User: The target is AAEL001025-PA, an insect protein, or possibly one domain of it.

Its sequence is: MLDHKKCEAASQILNKAEPLFITRSEAFKFAVGDTIALPCEVSSPGSYMLAWKRGIAILTAGSTKVTPDPRVRLVNGYTLQILDASQQDAGDYICQMATMNPREITHHVEILAYNK

The starting design, a 75-residue helical minibinder, is: SLEEEILELIAEILAEQDEKATPTARWLLPSFRSARRRARRSGSEEAAADYRFLLRQIRYILKVVLKQVRERAAQ

Structure prediction before any mutation:
Amino acid sequence: MLDHKKCEAASQILNKAEPLFITRSEAFKFAVGDTIALPCEVSSPGSYMLAWKRGIAILTAGSTKVTPDPRVRLVNGYTLQILDASQQDAGDYICQMATMNPREITHHVEILAYNK
Amino acid sequence: SLEEEILELIAEILAEQDEKATPTARWLLPSFRSARRRARRSGSEEAAADYRFLLRQIRYILKVVLKQVRERAAQ
């Protein structure tokens, strides 16, 4: 029987295929009042930490909500949700993965003003 | 200083060897150093203000994470 630690180490090297974003960077359009939902999925389950950022502001770090905005939350893993969208929510949102070579995807959010 | 406080919080979290918290602490250290480097290169007041804002966010995250680590250790 193979040494369990050696098998785990080899499996980590071989199955520690670089963590890759399954989610592609996309442009999203929401109306004022909508719930914004931005996905972020990666190929390898594990203890990789994902962070949501907007400009210089960190919104979430792992499962920890950093932003004081009560409308912001994580759902279904790392999907970023922002309730009751307003024009100020428009812009770029970055989902960043903490690895030896940090990687990220960027979602662009456009907010449509339907009553104008 | 806020920078020293952040480094102390990171060290404290890492010393606990908590498997849930260690990735967050490891991620925040290079983010802090990268932000410091950018602010120093720019030299503008806007960049300095952005840096201080980021440091406050990092400190907040680290305090939350450290509280979680201590709660798990007490169970």
């Amino acid at each position: 029987m193979l040494d369990h630690k050696k098998c785990e180490a080899a499996s980590q090297i071989l199955n520690k295929a670089e963590p890759l974003f399954i989610t592609r960077s996309e442009a999203f359009k929401f109306a004022v009042g909508d719930t914004i939902a931005l996905p972020c999925e990666v190929s390898s389950p594990g203890s990789y930490m994902l962070a949501w950022k907007r400009g210089i502001a960190i919104l979430t770090a792992g499962s920890t909500k950093v932003t004081p905005d009560p409308r912001v939350r994580l759902v279904n893993g790392y999907t970023l949700q922002i309730l009751d969208a307003s024009q100020q929510d428009a812009g770029d949102y970055i989902c960043q993965m903490a690895t030896m070579n940090p990687r990220e995807i960027t979602h662009h959010v456009e907010i449509l003003a339907y009553n104008k | 200083s806020l920078e020293e406080e952040i480094l102390e919080l990171i060290a404290e979290i890492l010393a606990e060897q908590d498997e849930k918290a260690t990735p967050t602490a490891r991620w925040l250290l290079p983010s802090f150093r990268s932000a410091r480097r950018r602010a120093r290169r720019s030299g503008s007041e806007e960049a300095a203000a952005d840096y201080r804002f980021l440091l406050r966010q990092i400190r907040y995250i680290l305090k939350v994470v450290l509280k979680q680590v201590r709660e798990r250790a007490a169970q």

What is the site like?

Advisor: It spans target strands and loops, mixing nonpolar residues such as M49, I56, I58, V66 and M100 with polar ones such as S47, T64 and Q96. Every structure and binding outcome here is a computed prediction rather than a measurement. Each variant is compared with the incumbent, the best design so far.

User: Is Q to N at position 57 an improvement over the starting design?

Advisor: No, it is a predicted step backward. The substitution keeps the amide on helix 3 but shortens its reach by one carbon. Neither design has a reliable placement on the target, so contacts cannot explain the result.

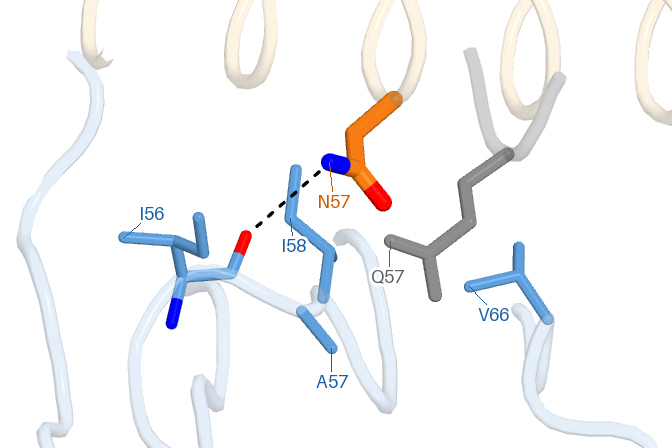
Q to N at position 57 with target I56, A57, I58 and V66, showing the old side chain in gray, the new in orange and target residues in blue. Throughout, dashed lines are the polar contacts of just the one model drawn; the description keeps to bonds found in a majority of the models.

User: Does F to L at position 53 gain or lose affinity?

Advisor: It loses predicted affinity. A smaller, branched side chain replaces an aromatic ring on helix 3, but the binding geometry remains too uncertain to say what is lost.

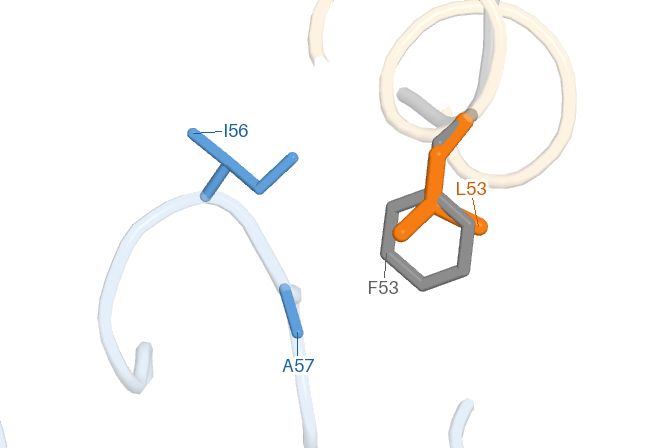
F to L at position 53, with target I56 and A57.

User: True or false: Q to Y at position 57 would favor binding.

Advisor: False; it is expected to disfavor binding, so the starting design stays. Tyrosine is bulkier and less flexible than glutamine, though without a trustworthy pose the cause is unclear.

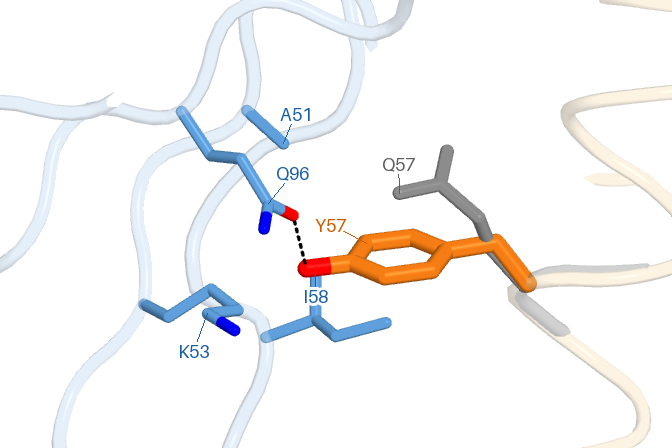
Q to Y at position 57, with the old binder overlaid on the new pose beside target A51, K53, I58 and Q96.

User: Is I to V at position 13 an improvement?

Advisor: Yes, a large predicted improvement, and this variant becomes the incumbent. The binder now has a credible pose, yet its V13, on helix 1, makes no consistent target contact. Removing one carbon might change how the helices fit together, but the contacts do not explain the gain.

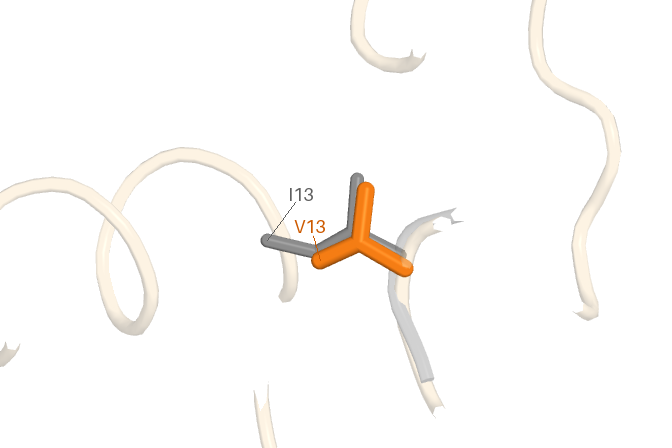
I to V at position 13, with no target residue near enough to show.

User: Tell me whether P to N at position 23 gains or loses affinity.

Advisor: It gains predicted affinity and is carried forward. Proline on helix 2 only grazes target S47, whereas asparagine hydrogen-bonds to that serine's backbone and side chain and rests against target Y48. Binder E19 also gains a hydrogen bond and packing with the serine. These polar partners probably suit the loop, and removing proline may also steady the helix.

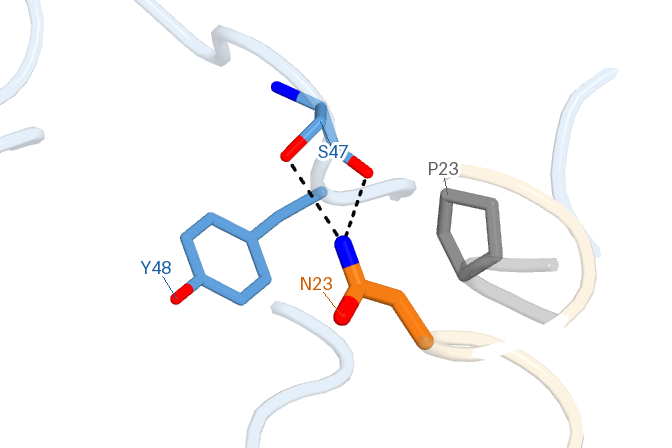
P to N at position 23, with target S47 and Y48.

User: True or false: N to H at position 23, together with F to W at position 53, would favor binding.

Advisor: False; the pair strongly disfavors modelled binding. In the incumbent, N23 hydrogen-bonds to target S47 and touches Y48 beside it, while binder F53 lies against target I56 and A57. The variant has no dependable pose. Either larger side chain might fit poorly, but their effects cannot be separated.

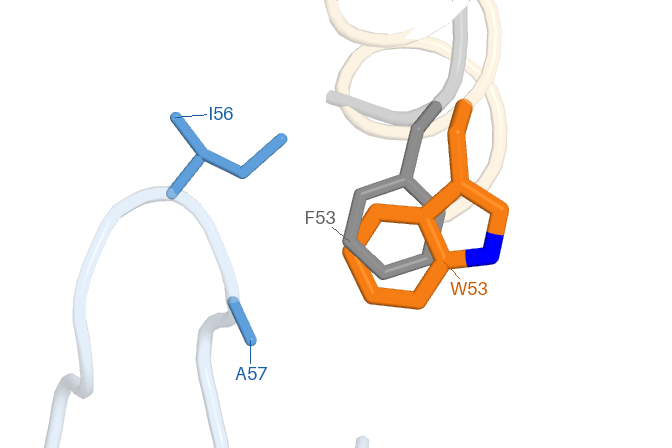
F to W at position 53, with the variant overlaid on the earlier pose beside target I56 and A57.

User: Is K to L at position 20, with Y to F at position 60, an improvement?

Advisor: Yes, a large computed improvement, and both substitutions enter the incumbent. On helix 2, lysine only brushes target S47, while leucine packs against both S47 and Y48. On helix 3, the ring loses its hydroxyl, keeps its contact with target V66 and adds T64. Binder W27 trades target M49 for T99, and binder N23 loses its packing with target Y48. Better nonpolar packing is a plausible cause, though this variant cannot divide the credit.

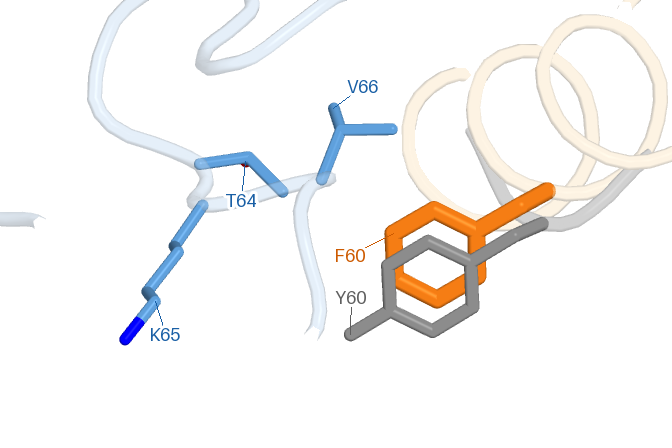
Y to F at position 60, with target T64, K65 and V66.

User: Does L to M at position 20, with T to V at position 24, gain or lose affinity?

Advisor: It loses predicted affinity. Methionine meets target S47 and Y48 just as leucine does. Threonine skims target M49 and A98, whereas valine sits more firmly against M49. Methionine's flexibility or the loss of threonine's hydroxyl could carry a cost, but the contacts show no clear cause.

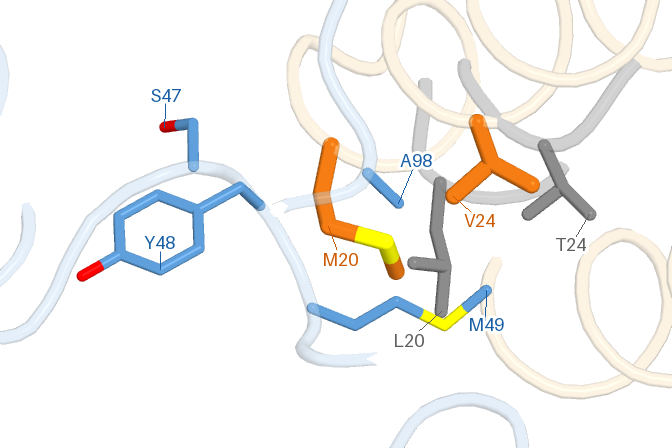
L to M at position 20 and T to V at position 24, with target S47, Y48, M49 and A98.

User: True or false: L to Q at position 54, with Q to K at position 57, would favor binding.

Advisor: False; predicted binding is far worse, and the pose becomes uncertain. Binder L54 has only a glancing contact with target I56. Binder Q57, however, hydrogen-bonds to the backbone of target I56 and I58 and packs against target A57, I58 and V66. Lysine cannot both donate and accept hydrogen bonds as an amide does, and its charge may be costly among nonpolar neighbors. The change at position 54 could also contribute.

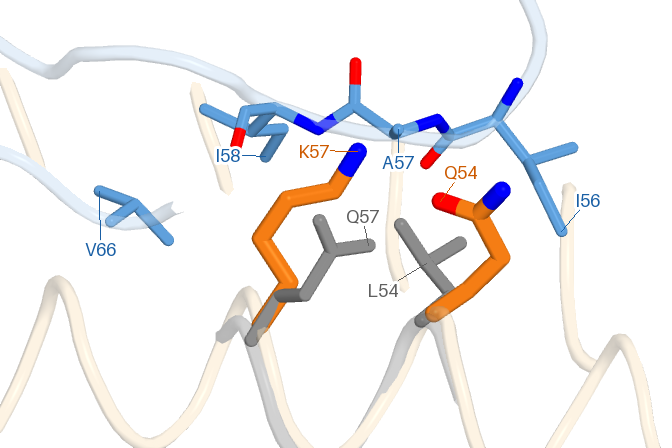
Q to K at position 57 and L to Q at position 54, overlaid on the earlier pose beside target I56, A57, I58 and V66.

User: Is S to L at position 31 an improvement?

Advisor: No, it is predicted to be on par, so the incumbent stays. Serine on helix 2 has no lasting target contact, and leucine only just reaches target K53 and I58. Binder L54 gains packing with target I58, while binder Q57 loses its hydrogen bond to the target I56 backbone. These changes may cancel out.

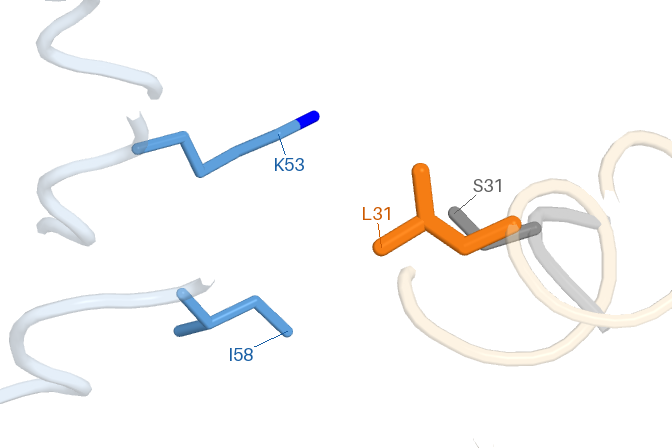
S to L at position 31, with target K53 and I58.

User: Tell me whether F to L at position 60 gains or loses affinity.

Advisor: It loses modelled affinity. Phenylalanine spans target T64 and V66, but leucine reaches only V66. Binder F53 also loses target I56, and binder Q57 loses its backbone bond to that residue and its packing with target A57. Although binder W27 picks up target P102, the ring seems to help seat helix 3 as a whole.

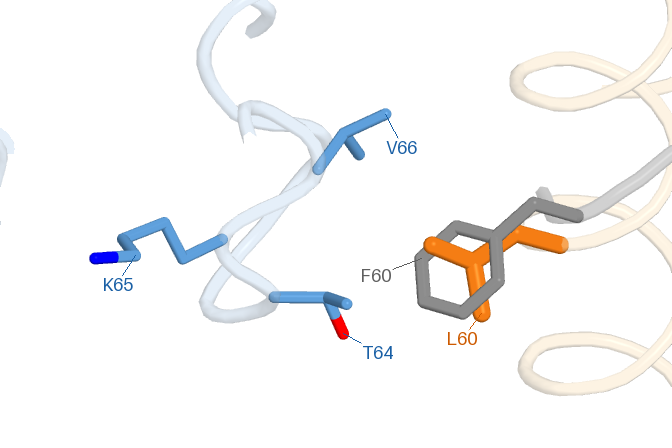
F to L at position 60, with target T64, K65 and V66.

User: True or false: Q to E at position 17, with L to K at position 20, would favor binding.

Advisor: False; it is expected to disfavor binding strongly. Binder position 17, in a loop, has no persistent target contact with either residue. Lysine at position 20 keeps target S47 but loses Y48. Binder N23 gains a hydrogen bond to target S47 and packing with Y48, while binder W27 shifts from target T99 back to M49 and binder F60 loses target T64. This partial return to the earlier contacts suggests that leucine matters, although the new charge at position 17 may also play a part.

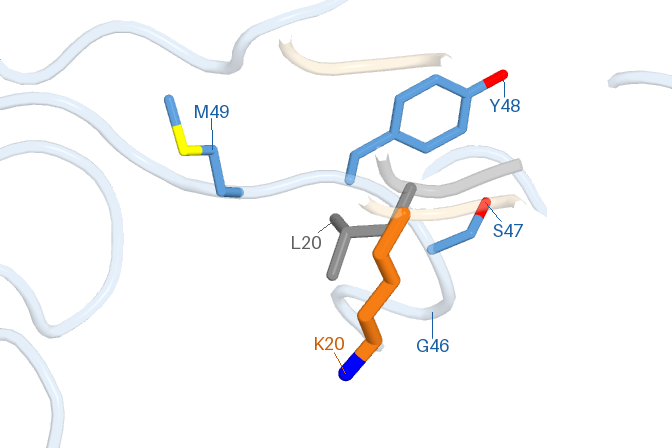
L to K at position 20, with target G46, S47, Y48 and M49.

User: Is R to H at position 26 an improvement?

Advisor: No, computed binding is on par, and arginine stays. Both side chains lean on target M100 from helix 2, which suggests that this contact depends more on packing than on arginine's charge.

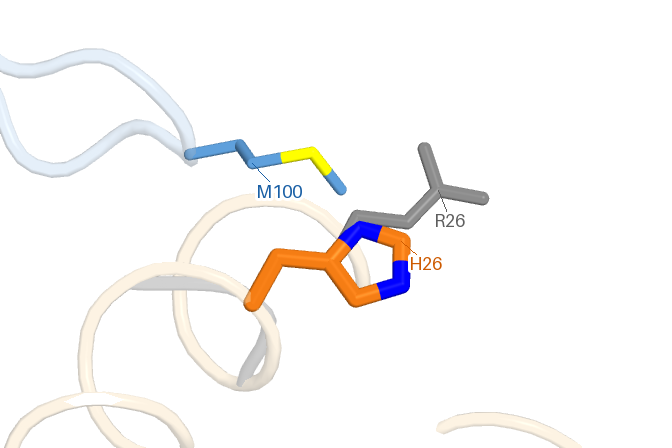
R to H at position 26, with target M100.

User: Does T to L at position 24 gain or lose affinity?

Advisor: It loses predicted affinity. Leucine replaces light contact with target M49 and A98 with firmer packing against M49. Binder L20 also gains that methionine and binder W27 gains packing with target K53 and Q96, but binder F60 loses target T64. Both variants that make position 24 nonpolar fare worse despite added contact, so a small polar residue may fit better.

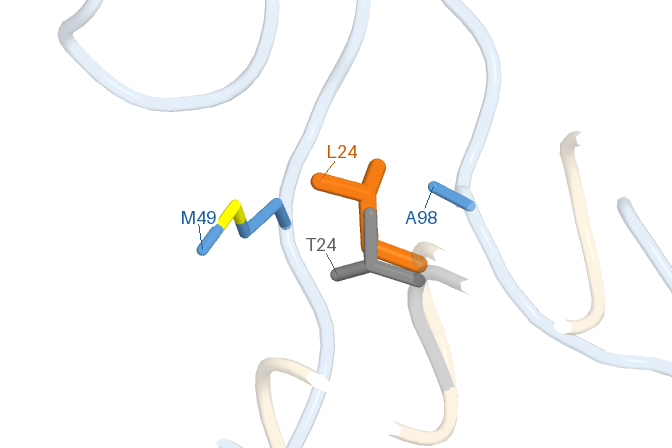
T to L at position 24, with target M49 and A98.

User: True or false: E to G at position 19 would favor binding.

Advisor: False; the predicted loss is large. Glutamate hydrogen-bonds to target S47 and packs against it, whereas glycine hardly reaches it. Binder W27 also loses target T99. The missing hydrogen bond probably matters, and glycine's flexibility may loosen helix 2 as well.

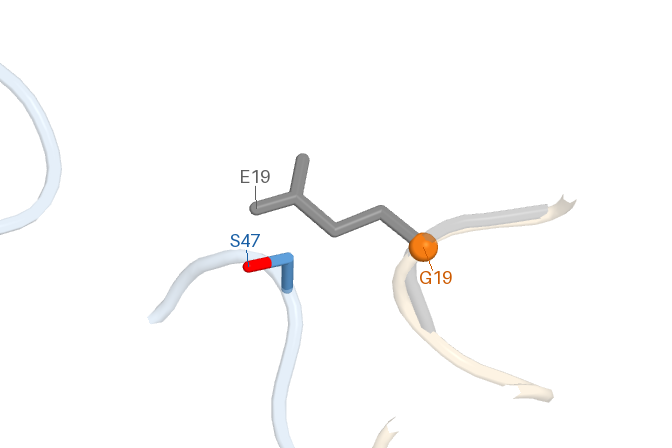
E to G at position 19, with target S47.

User: Is F to V at position 53 an improvement?

Advisor: No, it is a step backward in predicted binding. Phenylalanine covers target I56 and A57, while valine makes no stable target contact. Binder Q57 loses its bond to the target I56 backbone and its packing with A57, and binder V64 loses target T64. New contacts from binder N23 to target T99 and binder L54 to target I58 do not appear to compensate. Valine is probably too short to support this part of helix 3.

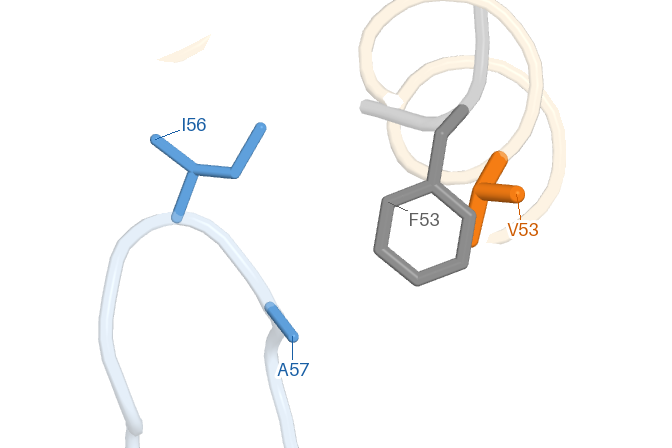
F to V at position 53, with target I56 and A57.

User: Which design is best overall, and what does this target want from a binder?

Advisor: The best carries I to V at position 13, K to L at position 20, P to N at position 23 and Y to F at position 60. Its predicted binding is far better than that of the starting design, and its interface is modelled with confidence.

Its sequence is: SLEEEILELIAEVLAEQDELATNTARWLLPSFRSARRRARRSGSEEAAADYRFLLRQIRFILKVVLKQVRERAAQ

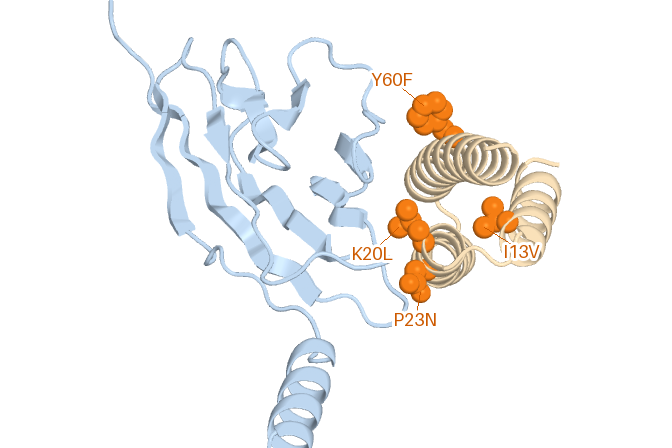
The whole final complex, with the target in pale blue, the binder in pale orange and side chains that differ from the start as orange spheres.

The predictions favor an interface shared between two helices. On helix 2, they favor hydrogen-bonding side chains, E19 and N23, facing target S47, with a nonpolar L20 against target S47 and Y48. Binder W27, never substituted here, lies against target A51, I58, A98 and T99 and hydrogen-bonds to target Q96. Position 26 accepts arginine or histidine beside target M100.

On helix 3, they favor aromatic rings flanking an amide: binder F53 against target I56 and A57, binder Q57 bonded to the backbone of target I56 and I58, and binder F60 across target T64 and V66. Binder D50, I61 and V64 extend this packing but are untested. Away from the interface, valine is strongly preferred to isoleucine at position 13.

The predictions argue against smaller aliphatic side chains at positions 53 and 60, replacing Q57, glycine at position 19 and, less certainly, lysine at position 20. They also give no support to adding nonpolar bulk simply to touch more of the target, since leucine brings no gain at position 31 and a loss at position 24.